A lone serine sits amid largely greasy neighbours on a surface helix, offering a binder one small polar foothold. The helix belongs to the target, a STAS/SEC14 domain-containing protein from Flavobacteriaceae. The binder is a nanobody. The structures and binding effects described here are all computed by a prediction model; none has been measured in a laboratory.

Target sequence: MIHSLTNNLLAVHELDIGVFRFYPNLVISEIKEGTVVTFEKALPLFSIGMEYYDMDTSLVYISDRKNSYSIDPTLHMEAKEIFSNLIGYGVVAYNEMSRKIAALEQKFVACPMGVFNSLDEAKIWAQDLLK

Starting nanobody: QVQLVESGGGLVQAGGSLRLSCAASGLTNSSYDMGWFRQAPGKEREFVAAIFWRDVKSYADSVKGRFTISRDNSKNTQYLQMNSLKPEDTAVYYCAALGRDSSGGRISFLYWGQGTQVTVSS

Modelled complex:
């Protein structure tokens, strides 16, 4: 039986760049349409993450890309430096263009990455990484 | 009220070193994250280094290996040691701090210092 990673919601944070749901081993994000995510704009998210997760806690991040946004490519390396416990980066893409864009990001992601058609698929993948 | 005061900027020859300090007052919780950003004339402000709770550190790729961020919690002061300085490091350097509210880690404010000039001559 696959245990749901989302049974225990710790918090929901509505930040300038979007909405972030924090679970014991998982963060799910929904970034606002048209956002350009830089380190400065992500700094509050990193700060909040440091309060919920210590470095001994395996962490998966899922970007639920209901909206179009762009990310500074160096942010992936900086985020992994901050969260050395990040073991997976999942992307939920809802059209073929979004899937192609996510595939190009893979060059900059310093942990296992997956691209999925649905949030449920991404959660199953995350559960397998966290076993 | 939160105040951040930078010091330690100045003129230095390429290859030289400087140590910037940022003294914080008015922070009302025992846990905070701090960092350094810089802005050169005609450019956007860019990230340099950050130190988070539990002393987790991050650096921009352009300064990695040359700059070191540290902090003295007893003085509410953070430091940026800048070694092997290059002309492209010339900028106004800003200290930043994130305030936290007491209700479980919600970030309340991003505070900025006034900036300190660093000029690296060739």
């Amino acid at each position: 039986m696959i245990h749901s990673l989302t049974n225990n919601l710790l918090a929901v944070h509505e930040l300038d760049i979007g909405v972030f749901r924090f679970y014991p081993n998982l963060v799910i994000s929904e970034i606002k349409e048209g956002t350009v995510v830089t380190f400065e704009k992500a700094l509050p998210l990193f700060s909040i993450g440091m309060e919920y997760y210590d470095m001994d806690t395996s962490l998966v991040y899922i970007s639920d890309r209901k909206n179009s946004y762009s990310i500074d490519p160096t942010l992936h390396m900086e985020a992994k430096e901050i969260f050395s416990n990040l073991i997976g980066y999942g992307v939920v893409a809802y059209n073929e263009m979004s899937r192609k864009i996510a595939a190009l990001e893979q060059k900059f992601v310093a942990c296992p990455m997956g691209v999925f058609n649905s949030l449920d698929e991404a959660k199953i993948w995350a559960q397998d990484l966290l076993k | 009220q939160v105040q951040l005061v930078e010091s330690g900027g100045g003129l230095v020859q390429a290859g030289g070193s400087l140590r910037l300090s940022c003294a914080a007052s008015g922070l009302t919780n025992s846990s905070y994250d701090m960092g350094w950003f810089r802005q050169a004339p005609g450019k956007e402000r860019e990230f340099v280094a950050a130190i988070f709770w539990r002393d987790v550190k991050s650096y921009a790729d352009s300064v990695k290996g040359r700059f070191t961020i540290s902090r003295d919690n007893s003085k509410n002061t953070q430091y940026l040691q800048m070694n092997s300085l290059k002309p492209e490091d010339t900028a106004v350097y800003y200290c930043a701090a994130l305030g936290r509210d007491s209700s479980g880690g919600r970030i309340s404010f991003l505070y900025w210092g006034q900036g300190t000039q660093v000029t690296v001559s060739s």

Numbering runs sequentially along each chain, so the nanobody's numbers follow no antibody scheme. The serine is target Ser47. Around it lie target Phe39, Leu43, Pro44, Phe46, Ile48 and Met50, with Ile82 on another helix and the acids Glu40, Glu51, Glu78 and Glu81 nearby. In the starting model, binder Asp33 hydrogen-bonds to Ser47, Phe52 packs among the greasy residues, and Arg100 pairs with Glu51. This design is the first baseline; each mutant is compared with the baseline of its moment.

Answer with up, down, or flat: how does the Y59M mutation, in the binder's CDR2, affect binding?

Prediction: Flat. The baseline is kept. Tyr59 makes a hydrogen bond to target Glu81 through its backbone; Met59 only grazes Glu78 and Glu81. Binder Phe52 and Ser58 both gain contact with target Phe39. Because the lost bond never used the tyrosine side chain, that side chain probably matters little.

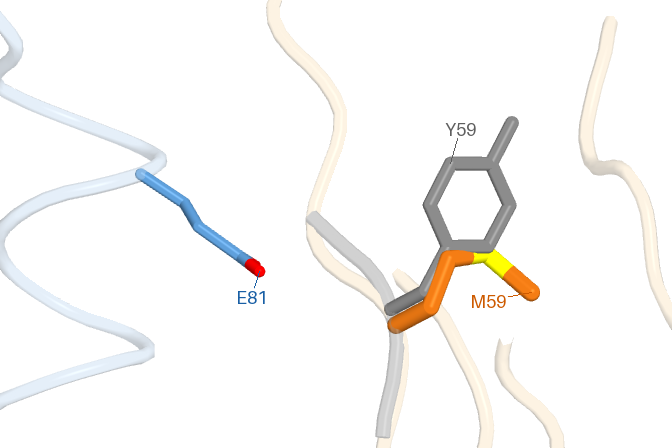
Close-up of Y59M beside target Glu81, with the old side chain gray, the new one orange and the target's residue blue. Only one of the repeated predictions is pictured each time, with dashes for its possible hydrogen bonds; the description keeps to bonds found in a majority of the models.

Is complex formation with the target favoured or disfavoured by F52L+L110F, one mutation in CDR2 and one in CDR3?

Prediction: Strongly disfavoured. The baseline stands. Phe52 packs on target Leu43, Phe46, Ser47, Met50 and Ile82, while Leu110 makes only marginal contact with Leu43. The model cannot place the mutant confidently, so its new contacts are unknown. Leucine is smaller than phenylalanine and not aromatic, which may leave the site underfilled, but the pair cannot be separated here.

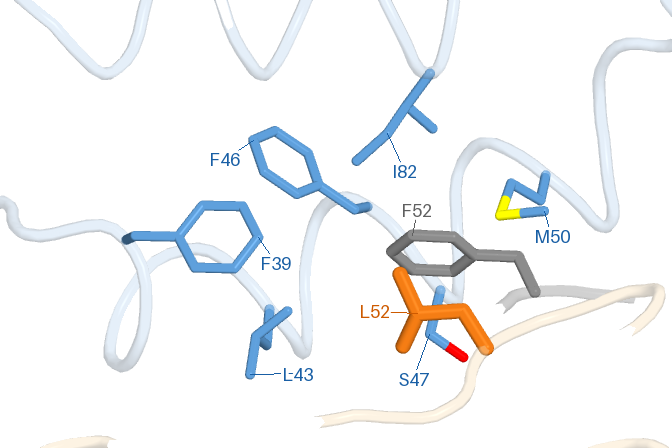
Close-up of F52L with target Phe39, Leu43, Phe46, Ser47, Met50 and Ile82.

Is the interaction with the target likely to be reinforced by D33E+L98S, in CDR1 and CDR3?

Prediction: No, likely undermined, and badly. The baseline does not change. Asp33 hydrogen-bonds to target Ser47, and Leu98 packs on Leu43 and Pro44; the mutant has no reliable placement. Serine is small and polar, plausibly a poor partner for those two greasy residues. The longer acid at position 33 may also contribute.

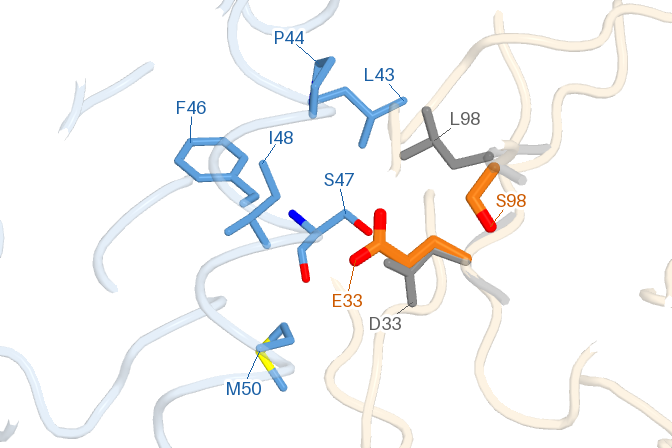
Close-up of D33E+L98S, laid onto the earlier design's pose, with target Leu43, Pro44, Phe46, Ser47, Ile48 and Met50.

Any binding benefit from L98K+L110K, both in CDR3?

Prediction: None. It's a serious liability, and the baseline remains. Leu98 rests on target Leu43 and Pro44, with Leu110 just reaching Leu43. The model finds no trustworthy arrangement for the double lysine mutant. Putting charge against a greasy patch is a likely reason, though which lysine does the harm is open.

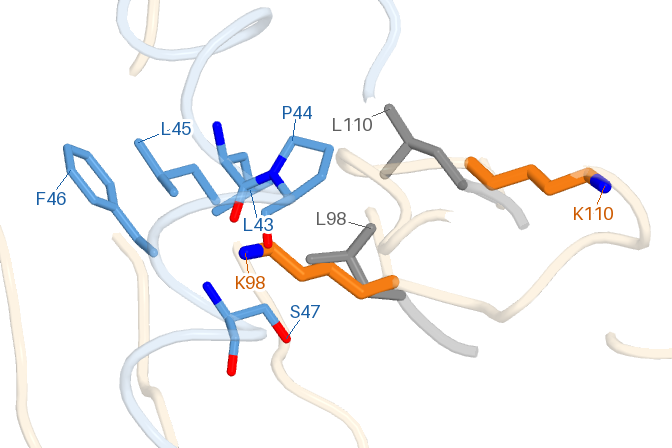
Close-up of L98K+L110K, laid onto the earlier design's pose, with target Leu43, Pro44, Leu45, Phe46 and Ser47.

Answer with up, down, or flat: how does the CDR3 mutation R106L affect binding?

Prediction: Up, clearly. R106L joins the baseline. Arg106 has only fleeting contact with target His13, whereas Leu106 packs against it. Nearby, Leu110 gains Leu43 while Ile107 loses Ser47 and Ile48. An uncharged, greasy side chain probably settles against this surface more easily than arginine.

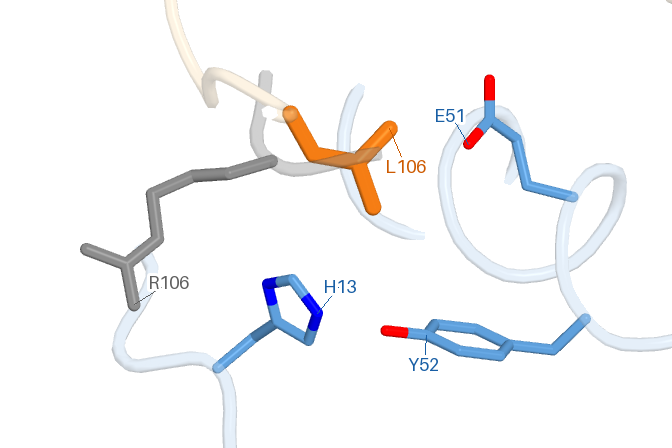
Close-up of R106L with target His13, Glu51 and Tyr52.

Is complex formation with the target favoured or disfavoured by D33Q+S108F, in CDR1 and CDR3?

Prediction: Strongly disfavoured. The baseline holds. Asp33 has its hydrogen bond to target Ser47; Ser108 has no steady target contact. The mutant's pose is too uncertain to read. Glutamine is longer than aspartate and uncharged, so it may not replace that bond, but the bulky Phe108 is equally open to suspicion.

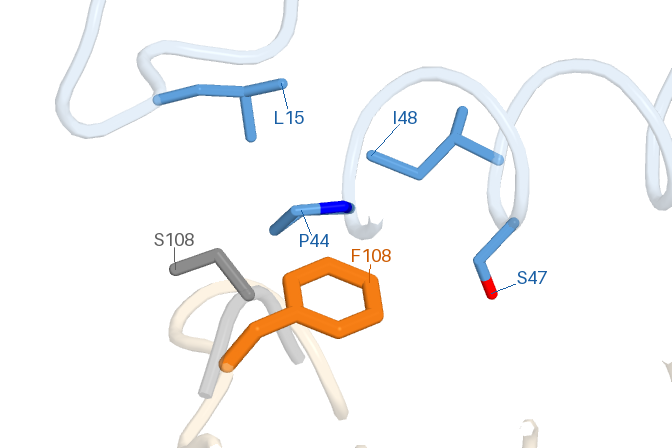
Close-up of S108F with target Leu15, Pro44, Ser47 and Ile48.

Is the interaction with the target likely to be reinforced by D33Q+L98Y?

Prediction: No, likely undermined by a wide margin. The baseline is unchanged. At stake are Asp33's hydrogen bond to target Ser47 and Leu98's packing on Pro44, and the model again settles on no dependable complex. Tyrosine is much larger than leucine and may not fit, yet D33Q could be responsible instead.

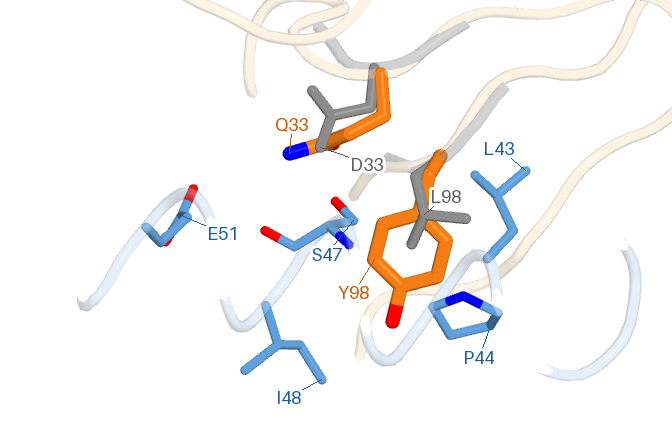
Close-up of L98Y+D33Q, laid onto the earlier design's pose, with target Leu43, Pro44, Ser47, Ile48 and Glu51.

Any binding benefit from R54K+S102R, in CDR2 and CDR3?

Prediction: Yes, a clear predicted benefit. Both mutations enter the baseline. Binder Arg54 only skims target Asp54; Lys54 packs on Met50 and its side chain hydrogen-bonds to Met50's backbone. Position 102 touches nothing steadily before or after. Arg100 gains a hydrogen bond to Ser47, and Leu110 loses Leu43. The new contacts point towards Lys54, but nothing isolates its share.

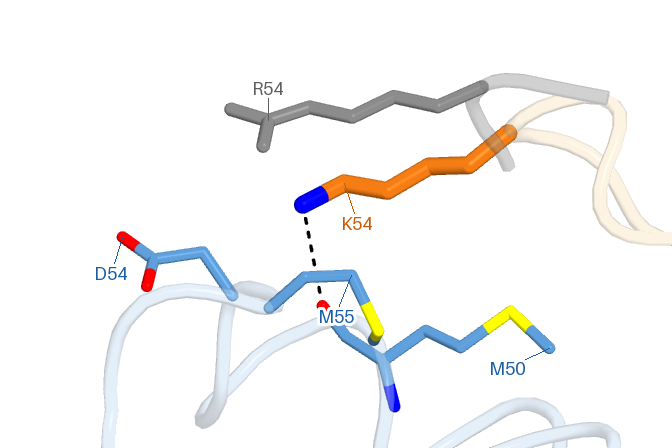
Close-up of R54K with target Met50, Asp54 and Met55.

Answer with up, down, or flat: how does L98K, this time alone, affect binding?

Prediction: Down, steeply. The baseline keeps Leu98, which packs on target Leu43 and Pro44. With Lys98 no confident complex emerges. As the only mutation, it carries the whole predicted loss, which fits the idea that a charged side chain is unwelcome against these greasy residues.

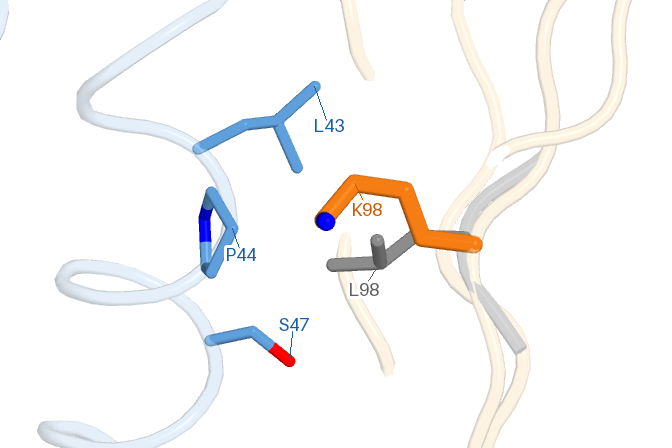
Close-up of L98K, laid onto the earlier design's pose, with target Leu43, Pro44 and Ser47.

Is complex formation with the target favoured or disfavoured by F52M alone?

Prediction: Strongly disfavoured. Phe52 stays in the baseline. Met52 still packs on target Leu43, Phe46, Met50 and Ile82 but loses Phe39 and Ser47. Elsewhere, Phe37 loses Leu43, Trp53 loses Glu51, and Lys54 loses its bond to Met50's backbone. Methionine is greasy but not aromatic, so the flat ring itself seems to matter.

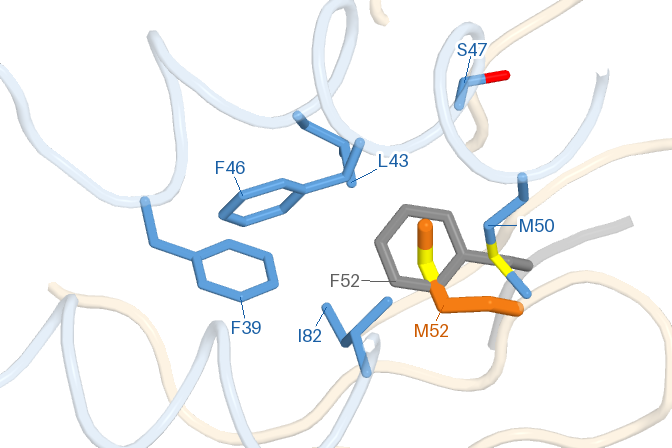
Close-up of F52M with target Phe39, Leu43, Phe46, Ser47, Met50 and Ile82.

Is the interaction with the target likely to be reinforced by L98V+R102D, both in CDR3?

Prediction: Yes, likely reinforced, by a clear step. Both mutations are carried forward. Val98 keeps leucine's contacts with target Leu43 and Pro44 and adds Ser47; Asp102, like Arg102, touches nothing steadily. Asp33 now packs on Ser47 and Leu110 on Leu43 and Pro44, while Lys54 loses its bond to Met50's backbone. Valine is smaller but still greasy, which probably suits the spot, though the credit remains shared.

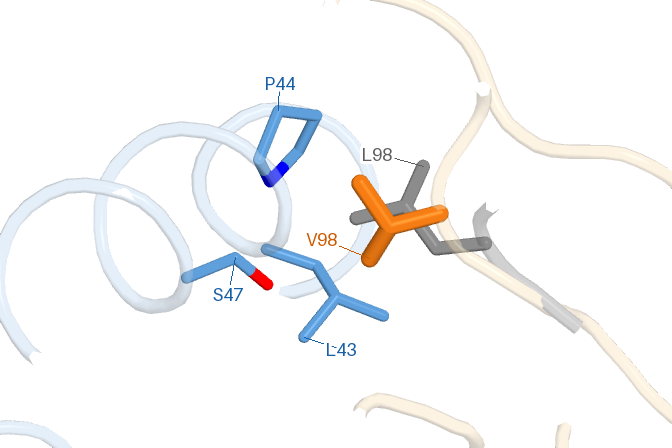
Close-up of L98V with target Leu43, Pro44 and Ser47.

Any binding benefit from W53R+S58V+R100L, two mutations in CDR2 and one in CDR3?

Prediction: Yes, a clear predicted benefit. All three join the baseline. Arg53 keeps Met50, forms a salt bridge with target Glu51, and hydrogen-bonds through its side chain to Ser47's backbone. Val58 gives up a hydrogen bond to Glu81 but packs on Phe39, Glu78, Glu81 and Ile82. Leu100 trades Arg100's salt bridge for packing on Ser47 and Glu51. In effect, the positive partner for Glu51 moves from position 100 to 53, perhaps freeing 100 for a greasy residue. The three contributions cannot be divided.

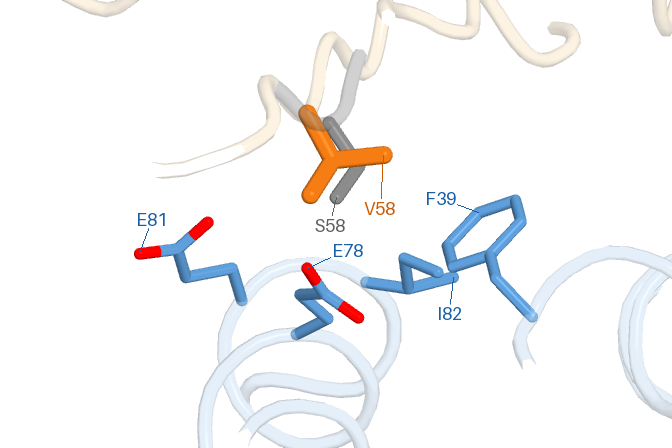
Close-up of S58V with target Phe39, Glu78, Glu81 and Ile82.

Answer with up, down, or flat: how does F52I+R53E, both in CDR2, affect binding?

Prediction: Down, steeply. The baseline stays put. Phe52's broad packing and Arg53's salt bridge with target Glu51 are both put at risk, and the mutant yields no firm pose. Glu53 would bring negative charge towards an acid, a likely source of repulsion, but losing the ring at 52 may be just as costly.

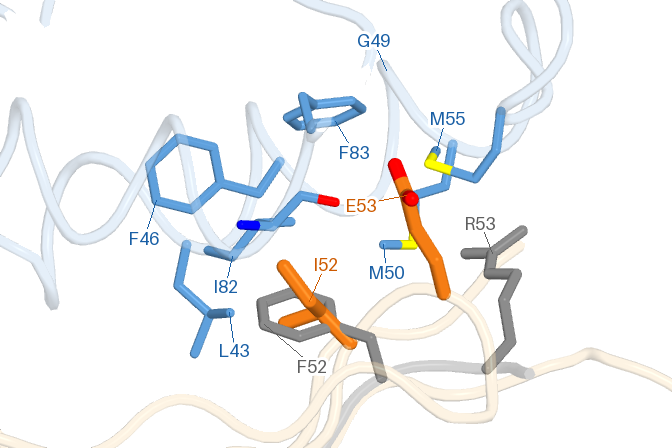
Close-up of F52I+R53E, laid onto the earlier design's pose, with target Leu43, Phe46, Gly49, Met50, Met55, Ile82 and Phe83.

Is complex formation with the target favoured or disfavoured by K57I+S108P, in CDR2 and CDR3?

Prediction: Neither; formation is about as likely as before. The baseline is retained. Position 57 has no steady target contact with either residue. Ser108 packs on target Ile48, and Pro108 adds Leu15 and Pro44. The extra contacts bring no predicted gain, and the model's contacts do not show why.

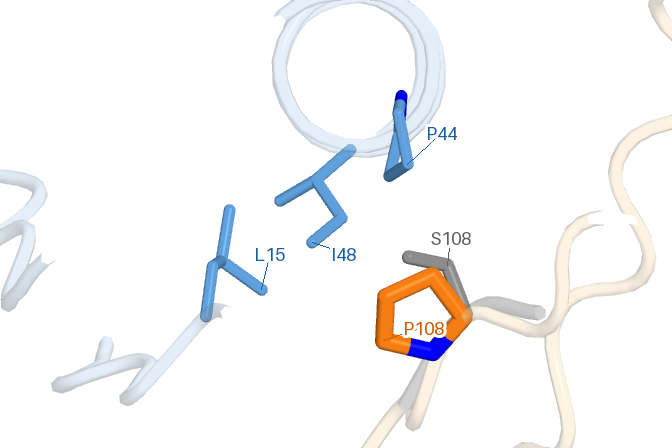
Close-up of S108P with target Leu15, Pro44 and Ile48.

Is the interaction with the target likely to be reinforced by F52L+L100I+L110A?

Prediction: No, likely undermined, and heavily. The baseline survives. Leu52 keeps target Met50 and Ile82 but loses Phe39, Leu43 and Phe46. Ile100 holds the same contacts as Leu100, while Ala110 loses the marginal ones Leu110 had. Phe37 also loses Leu43, and Val98 loses Ser47. The smaller, non-aromatic residue at 52 is the likeliest culprit, though the mutations act together.

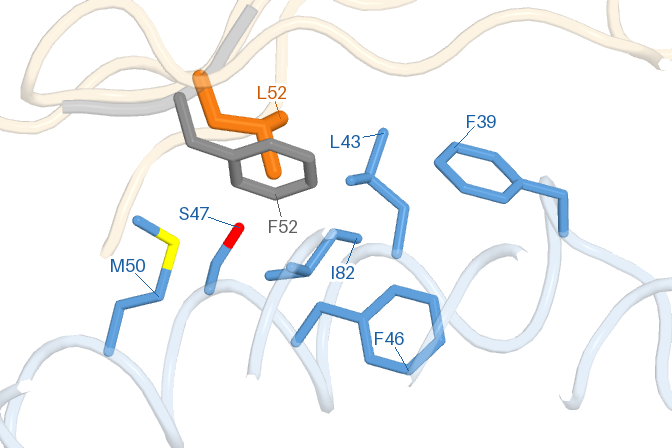
Close-up of F52L with target Phe39, Leu43, Phe46, Ser47, Met50 and Ile82.

Any binding benefit from D33W+L106M, in CDR1 and CDR3?

Prediction: None. It's a severe liability, and the baseline is not replaced. Asp33 hydrogen-bonds to target Ser47; Leu106 packs on His13, Ile48, Glu51 and Tyr52. The mutant gives no confident placement. Tryptophan is far bulkier than aspartate and lacks its charge, a plausible cause, but L106M is not cleared.

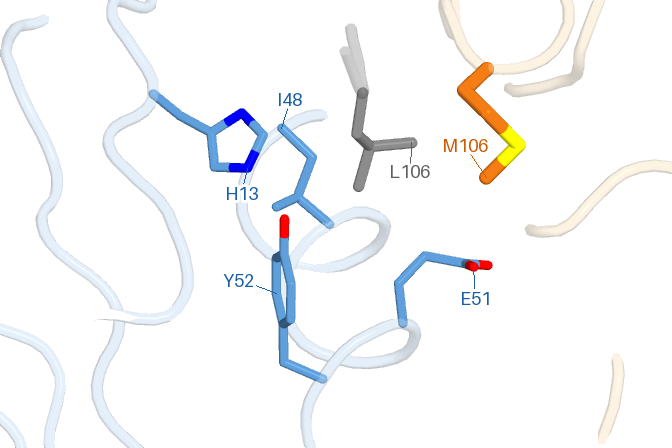
Close-up of L106M, laid onto the earlier design's pose, with target His13, Ile48, Glu51 and Tyr52.

The best design overall is therefore the baseline that includes W53R+S58V+R100L. It also carries R54K, L98V, S102D and R106L, and is predicted to bind far better than the starting nanobody.

Final nanobody: QVQLVESGGGLVQAGGSLRLSCAASGLTNSSYDMGWFRQAPGKEREFVAAIFRKDVKVYADSVKGRFTISRDNSKNTQYLQMNSLKPEDTAVYYCAAVGLDDSGGLISFLYWGQGTQVTVSS

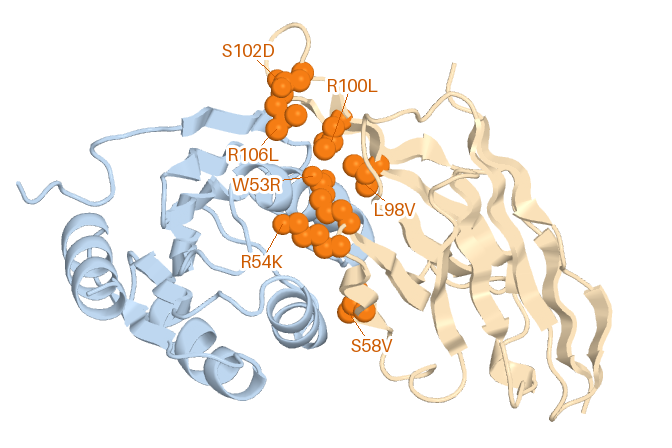
The whole final complex, target pale blue and binder pale orange, with side chains that differ from the start shown as orange spheres.

What does this target want from a binder? The predictions favour an aromatic anchor at binder position 52, set among target Phe39, Leu43, Phe46, Met50 and Ile82: methionine fails there alone, and leucine and isoleucine fail in combinations. Position 98 favours a compact greasy residue against Leu43. Lysine fails there alone, serine and tyrosine fail in pairs, and valine appears in a favoured pair. Leucine at 106 is favoured over arginine on its own evidence.

Other lessons are less certain. Aspartate at 33, bonded to Ser47, looks worth keeping, since every replacement tried sits in a failing mutant, but always with a partner mutation. A positive residue at 53 suits Glu51, and a negative one is best avoided, though neither was tested alone. Valine at 58 and leucine at 100 come as part of the same favoured set. Position 59 tolerates change. Binder Arg45 and Lys64, which pair with target Glu40 and Glu81, are never varied; keeping them is sensible but untested.